Mutating a nanobody against a Rotaria pentatricopeptide repeat protein

The target is a pentatricopeptide repeat-containing protein from Rotaria, or possibly one domain of it.

Target sequence: MSNDCRNNNIVLNSAIDMLMKFRDVESAECIFDSIKKKNIISYGALMSGYNINSKPWKCFKILEEMKQQGVVLNEHVWNILIGTCSKIDMIRQCQYIIDQIPLHIQNLKQIQISLIHMWVSIDC

Starting nanobody, numbered sequentially rather than by an antibody scheme: QLQLVESGGGLVQAGGSLRLSCTASGSTNDMGWFRQGPGKEREFVAVILKTGGLKYYVDSVKGRFTISRDNAKNTLYLQMNSLKSEDTAVYYCAADLTFMESKNYWGKGTRVTVSS

In silico complex, binder last:
């Protein structure tokens, strides 16, 4: 792939982030759909956007697509999913997601901090 | 084509209860309820994911509405308690949910009117 294709994806992913911050979910989805080679940054931008736009349940649909496409989740996406769980007040469903975090990611300091915030948020 | 038929809408006094049903013509994945009030855009109400049984509700209905499903009957339910005038809307069933709502299967809706 040329540097031009990589630069186009950076621009498109940034557009998704911007549109989601302006609460234009529909336009962000259109941009995402137009990306030929979606990468983990593309999925992360969409998922973060759903969390801030009161649609956190859609993050689980994105997770399903990532698994079907064989995309390996990184620390950033796991952190976003922990944030998703904080917005979904269902302990059992949150535990189901948390149990899937690989041990080496779960032991990261930022992930531990995010998990603490999630459990405090759900209990309150 | 998957078909969804809602029922159970009607007129009810504030504080009352209604139970909506949505029967699918075949097997479905994730399902949800949406609503469109007078002069408003369609809004999300509740979703139930097939895997894991995750249920999620919009804040305005938490504690009052309960989503459930009977997979053997291909039927989705919404139990609506402590109804308020703000709950007045056409309620739509959606199935095989994607993150892009335009790609969902949609029912024709059932009208709920909550009078004071």
């Amino acid at each position: 792939m040329s540097n031009d294709c990589r630069n186009n994806n950076i621009v498109l992913n940034s557009a998704i982030d911007m549109l989601m911050k302006f609460r234009d979910v529909e336009s962000a989805e259109c941009i995402f759909d137009s990306i030929k080679k979606k990468n983990i940054i593309s999925y992360g931008a969409l998922m973060s956007g759903y969390n801030i736009n009161s649609k956190p349940w859609k993050c689980f649909k994105i997770l399903e697509e990532m698994k079907q496409q064989g995309v390996v989740l990184n620390e950033h996406v796991w952190n976003i999913l922990i944030g998703t769980c904080s917005k979904i007040d269902m302990i059992r469903q949150c535990q189901y997601i948390i149990d899937q975090i690989p041990l080496h990611i779960q032991n990261l300091k930022q992930i531990q901090i995010s998990l603490i915030h999630m459990w405090v948020s759900i209990d309150c | 084509q998957l078909q969804l038929v809602e029922s159970g809408g009607g007129l009810v006094q504030a504080g009352g209860s209604l139970r909506l049903s949505c029967t699918a013509s075949g097997s479905t994945n994730d399902m949800g309820w949406f609503r469109q009030g007078p002069g408003k855009e369609r809004e999300f109400v509740a979703v139930i994911l097939k895997t894991g049984g995750l249920k999620y509700y919009v804040d305005s209905v938490k504690g009052r509405f309960t989503i459930s499903r009977d997979n053997a009957k291909n039927t989705l339910y919404l139990q609506m308690n402590s109804l308020k005038s703000e709950d007045t809307a056409v309620y739509y069933c959606a199935a095989d949910l994607t993150f892009m709502e335009s790609k969902n299967y949609w029912g024709k809706g059932t009208r709920v009117t909550v009078s004071s």

Every structure and every effect on binding described here is a computational prediction, not a measurement.

The first variant puts asparagine in place of the binder's Leu54 and leucine in place of Glu101. In the starting design, our initial reference, Leu54 rests against target Phe60, Ile88, Met90 and Gln93, while Glu101 forms salt bridges with target Lys55 and Lys58. Compared with the reference, the pair is predicted to reduce affinity greatly. No reliable binding pose emerges. A polar amide on a greasy patch and the loss of a charge pairing could both contribute.

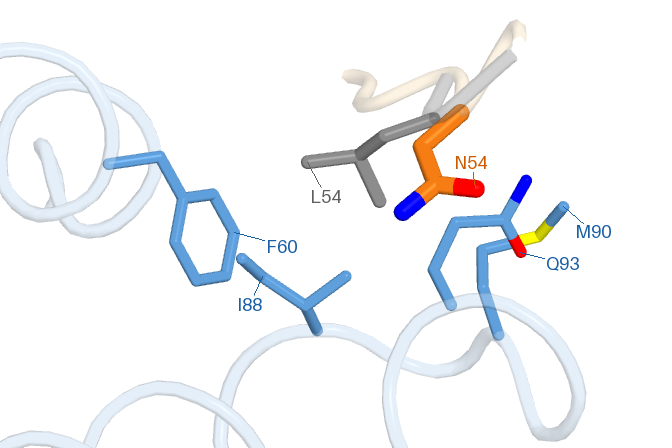
Asparagine (orange) in place of binder Leu54 (gray), overlaid on the reference pose beside target Phe60, Ile88, Met90 and Gln93 (blue). The close-ups each come from a single predicted structure, whose polar contacts are dashed; the description keeps to bonds found in a majority of the models.

Next come tyrosines in place of binder Asp30 and Phe99. Asp30 pairs with target Lys61, close to the like-charged Glu64. Phe99 nestles among target Phe32, Leu46, Tyr50, Lys58, Lys61, Ile62 and Glu65, with backbone hydrogen bonds to Tyr50 and Lys58. Applied to the reference, these mutations strongly disfavor predicted binding. The binder cannot be placed with confidence, but it has lost the charge facing target Lys61, and an added hydroxyl may fit poorly at position 99.

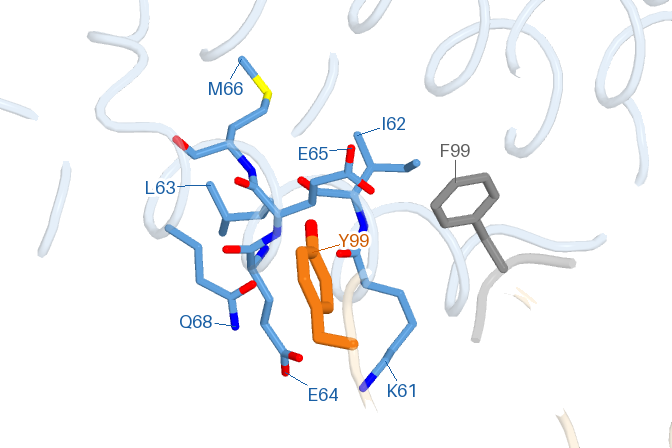
Tyrosine in place of binder Phe99, overlaid on the reference pose near target Lys61, Ile62, Glu64 and Glu65.

Alanine in place of binder Leu49 is paired with isoleucine in place of Leu97. Leu49 only grazes target Phe60, and Leu97 lies against target Trp57. Bearing both, the binder is expected to bind less strongly. Its pose is uncertain, though shortening one side chain and moving the branch point of the other might loosen the fit around these aromatic rings.

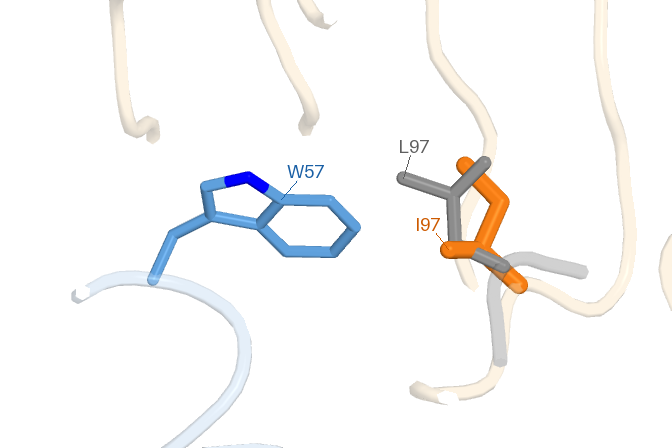
Isoleucine in place of binder Leu97, with target Trp57.

Another variant has glutamate in place of binder Tyr56 and tryptophan in place of Phe99. Tyr56 covers target Pro56, Trp57 and Ile88, while Phe99 occupies the pocket around target Leu46, Tyr50 and Ile62. The mutations compromise predicted affinity. There is no dependable pose to inspect; a charge on a nonpolar surface and an oversized ring are both plausible causes.

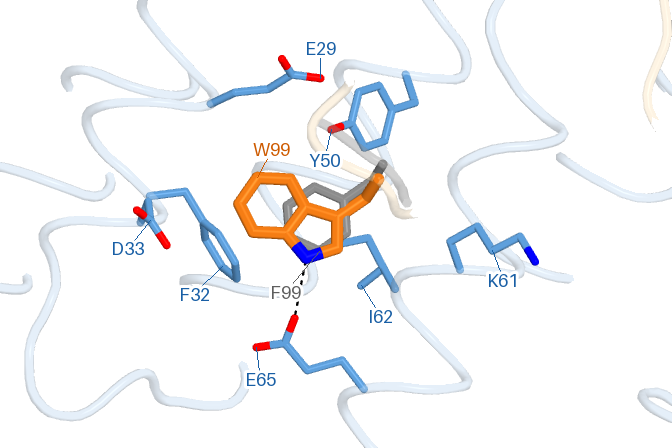
Tryptophan in place of binder Phe99, with target residues including Phe32, Tyr50, Ile62 and Glu65.

Glycine in place of binder Phe99 and serine in place of Glu101 alter the pocket residue and the partner of target Lys55 and Lys58. Relative to the reference, they are predicted to reduce affinity sharply. No convincing pose is found, perhaps because ring packing and charge attraction disappear together.

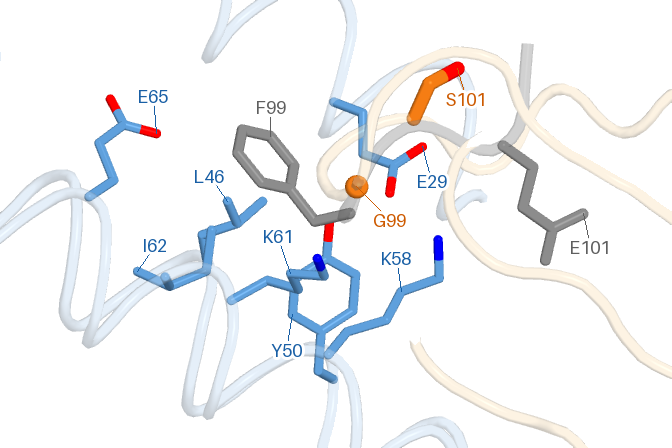
Glycine and serine in place of binder Phe99 and Glu101, with target residues including Leu46, Tyr50, Lys58 and Ile62.

Leucine in place of binder Gly52 comes with arginine in place of Met100. Gly52 just brushes target Gln93, and Met100 lies against the acidic target residues Glu29 and Asp33. Applied to the reference, the pair strongly favors predicted binding, and this variant becomes the reference. Leu52 now packs against target Gln93 and Tyr96, with a backbone hydrogen bond to Gln93. Arg100 keeps the packing against target Glu29 and adds salt bridges to Glu29 and Asp33. Extra buried surface and complementary charge are both likely reasons, and their shares cannot be separated.

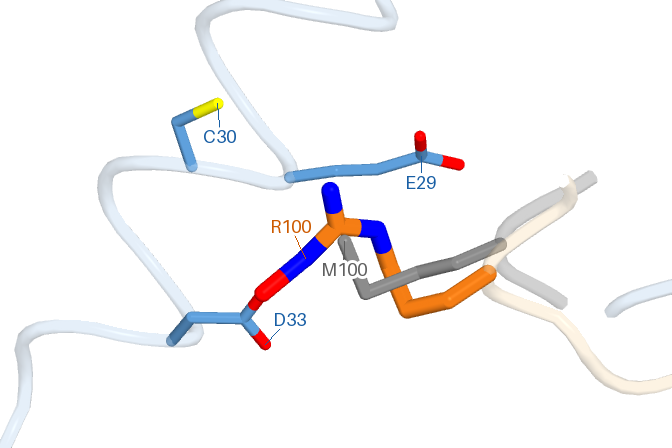
Arginine in place of binder Met100, with target Glu29, Cys30 and Asp33.

With Leu52 and Arg100 carried forward, the next variant has phenylalanine in place of binder Val47 and tryptophan in place of Phe99. Val47 touches target Trp57, and Phe99 sits among target Phe32, Leu46, Tyr50, Lys58, Ile62 and Glu65. Bearing these larger residues, the binder is predicted to bind far less strongly. Phe47 reaches target Met90 as well as Trp57, and Trp99 stays in the pocket, hydrogen bonding to target Glu65. Other contacts appear too, but binder Leu49 and Leu54 leave target Phe60, and Leu52 loses its backbone hydrogen bond. The added bulk may buy new contacts at the expense of the surrounding fit.

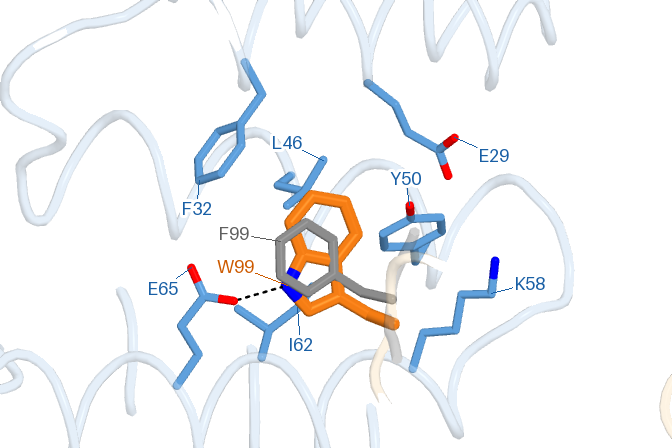
Tryptophan in place of binder Phe99, with target Glu29, Phe32, Leu46, Tyr50, Lys58, Ile62 and Glu65.

Glutamine in place of binder Asp30 is combined with asparagine in place of Thr98. Asp30 pairs with target Lys61, whereas Thr98 only skims target Trp57 and Lys61. The mutations severely compromise computed affinity. With no trustworthy pose, loss of the salt bridge is only a candidate explanation.

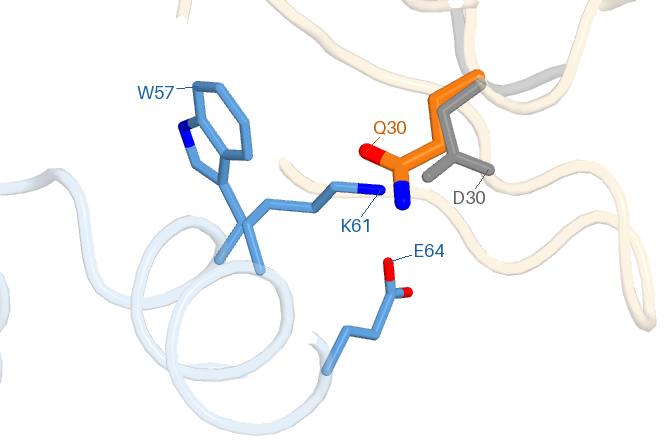
Glutamine in place of binder Asp30, overlaid on the reference pose beside target Trp57, Lys61 and Glu64.

Glutamate in place of binder Val47 and histidine in place of Phe99 change a contact with target Trp57 and the ring in the pocket. Compared with the reference, they are predicted to reduce affinity greatly. The binder shifts, and Glu47 pairs with target Lys61 instead of touching Trp57. His99 hydrogen bonds to target Glu65 but packs only against Tyr50 and Ile62. The new polar contacts probably fail to repay the lost hydrophobic packing.

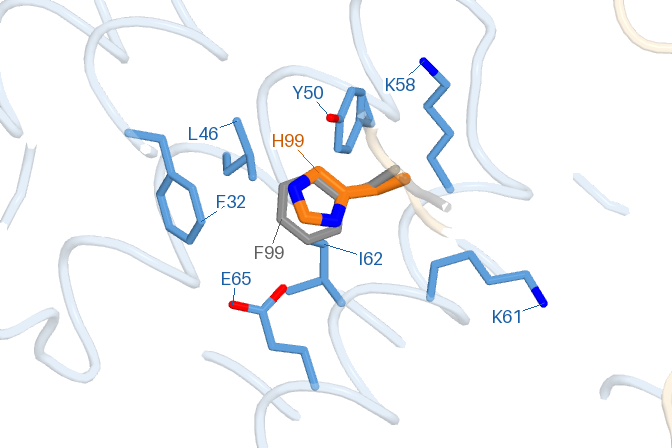
Histidine in place of binder Phe99, with target residues including Phe32, Leu46, Tyr50, Ile62 and Glu65.

Glycine in place of binder Leu52 accompanies glycine in place of Glu101. Leu52 contacts target Gln93 and Tyr96, and Glu101 bridges to target Lys55 and Lys58. Applied to the reference, the pair strongly disfavors modelled binding. The pose becomes unreliable even with binder Arg100 present, suggesting that at least one of the removed side chains matters, or that the glycines make the loops too flexible.

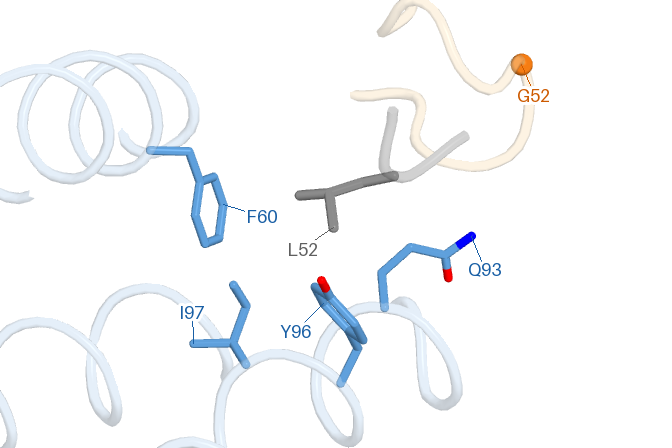
Glycine in place of binder Leu52, overlaid on the reference pose beside target Phe60, Gln93, Tyr96 and Ile97.

The next variant has isoleucine in place of binder Leu54 and glycine in place of Phe99. Leu54 lies on target Phe60, Ile88, Met90 and Gln93, and Phe99 fills its pocket. With both mutations, the binder is expected to bind less strongly. Ile54 keeps the same partners, but Gly99 retains only the backbone hydrogen bond to target Lys58. Binder Thr51 gains a hydrogen bond to target Glu64, while binder Arg100 and Glu101 lose their salt bridges to target Glu29 and Lys58, respectively. The emptied pocket seems the likelier cause, as the ring may also steady its neighbors in the loop.

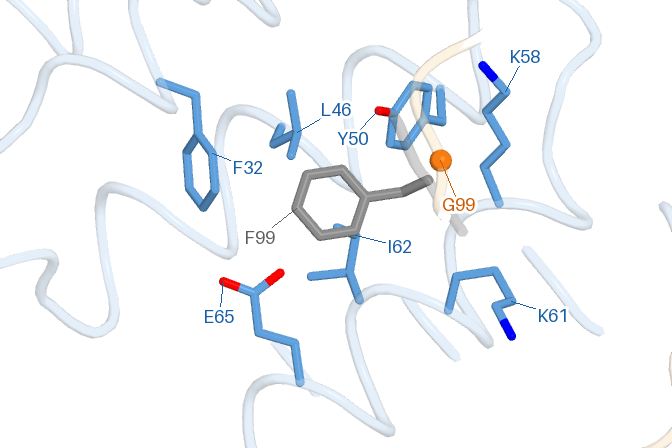
Glycine in place of binder Phe99, with target residues including Phe32, Leu46, Tyr50, Lys58 and Ile62.

Glycine in place of binder Asp30 and aspartate in place of Glu101 both concern target lysines: Asp30 pairs with Lys61, and Glu101 with Lys55 and Lys58. The mutations compromise predicted affinity. Gly30 makes no lasting contact, Asp101 reaches only target Lys58, and binder Leu52 loses its backbone hydrogen bond to target Gln93. Removing one acid and shortening the other probably weakens the charge pairing.

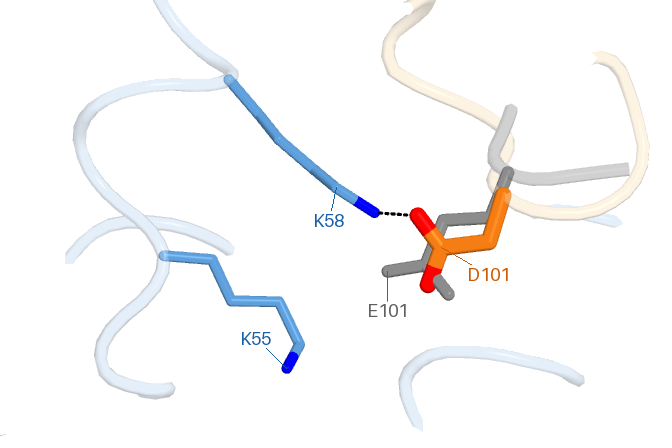
Aspartate in place of binder Glu101, with target Lys55 and Lys58.

Valine in place of binder Thr98 comes with threonine in place of Phe99. Thr98 lightly touches target Trp57 and Lys61, next to the pocket that holds Phe99. Against the reference, the pair is predicted to reduce affinity steeply. No pose is well supported, but threonine is presumably too small and polar to stand in for the ring.

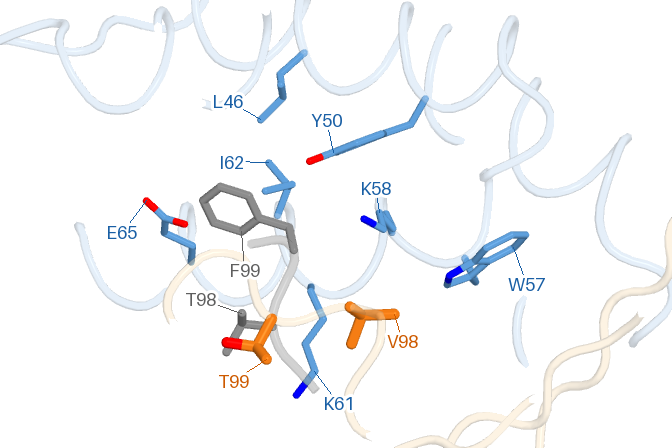
Valine and threonine in place of binder Thr98 and Phe99, with target residues including Tyr50, Trp57, Lys61 and Ile62.

Phenylalanine in place of binder Leu54 is paired with tyrosine in place of Arg100. Leu54 meets target Phe60, Ile88, Met90 and Gln93, and Arg100 bridges to target Glu29 and Asp33. Applied to the reference, these mutations strongly disfavor predicted binding. Phe54 gains target Tyr96 but gives up Ile88 and Met90. Tyr100 lies against target Glu29, Phe32 and Asp33 and hydrogen bonds to Asp33, but cannot form salt bridges. Either the lost charge or the displaced packing could be responsible.

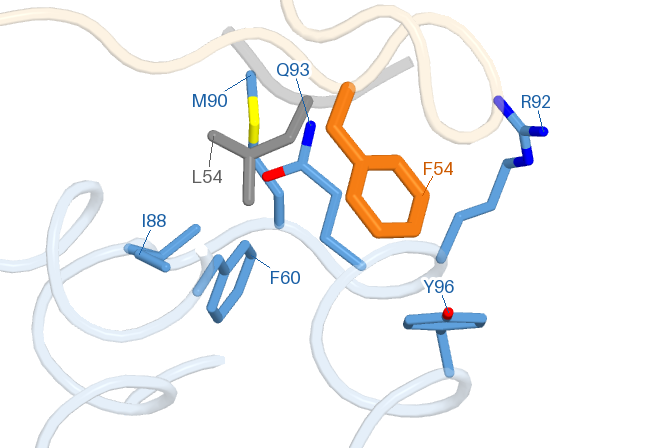
Phenylalanine in place of binder Leu54, with target Phe60, Ile88, Met90, Arg92, Gln93 and Tyr96.

Next are aspartate in place of binder Gly53 and serine in place of Thr98. Gly53 grazes target Met90 and Gln93, as Thr98 does target Trp57 and Lys61. Bearing both, the binder is predicted to bind more strongly, and it becomes the reference. Asp53 only brushes target Gln93, and Ser98 has no persistent partner, so their contacts do not explain the gain.

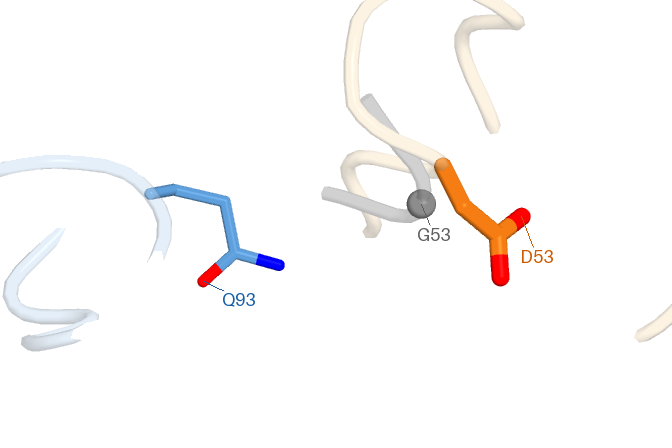
Aspartate in place of binder Gly53, with target Gln93.

Serine in place of binder Phe99 is then combined with asparagine in place of Glu101. In this reference, Phe99 still fills the pocket and Glu101 pairs with target Lys58 alone. The mutations severely compromise computed affinity. Ser99 and Asn101 make only glancing contact with target Lys58 and Asp33, respectively. Binder Arg100 trades its salt bridge with target Glu29 for one with Glu65, and binder Phe34 leaves target Trp57. Without the ring and the acid, the loop appears to lose its anchoring.

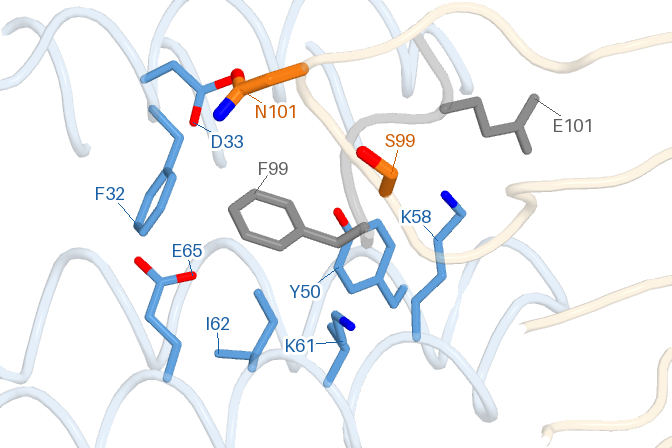
Serine and asparagine in place of binder Phe99 and Glu101, with target residues including Phe32, Asp33, Tyr50 and Lys58.

The best design overall carries leucine in place of Gly52, aspartate in place of Gly53, serine in place of Thr98 and arginine in place of Met100. It is predicted to bind far better than the starting nanobody, and its interface is modelled with confidence.

Final sequence: QLQLVESGGGLVQAGGSLRLSCTASGSTNDMGWFRQGPGKEREFVAVILKTLDLKYYVDSVKGRFTISRDNAKNTLYLQMNSLKSEDTAVYYCAADLSFRESKNYWGKGTRVTVSS

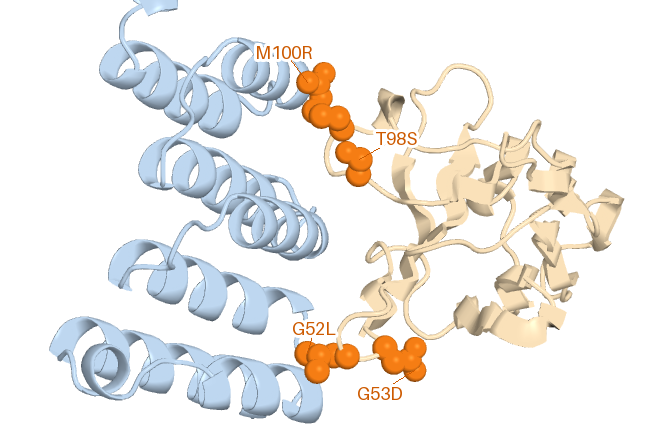
The whole final complex, with the target pale blue, the binder pale orange and the side chains that differ from the start as orange spheres.

Because the mutations come in pairs, what this target wants at any one position remains an inference. The predictions most consistently favor phenylalanine at binder position 99, in the pocket lined by target Phe32, Leu46, Tyr50 and Ile62. Every variant that replaces it fares worse, whether the new residue is larger, smaller or more polar. Around it, they favor complementary charges: binder Arg100 for target Glu29 and Asp33, binder Glu101 for target Lys58, and binder Asp30 for target Lys61.

Elsewhere, the predictions favor well-fitted nonpolar side chains. Binder Phe34, Phe44, Val47, Leu49 and Tyr56 surround target Trp57, binder Leu54 covers target Phe60 and Met90, and binder Leu52 reaches target Gln93, Tyr96 and Ile97. Binder Asp53 and Ser98 are favored together, for no evident reason. The predictions argue against removing the paired charges, putting polar groups at binder positions 47, 54 or 56, and enlarging positions 47 or 54 to aromatic rings, even when doing so creates new contacts.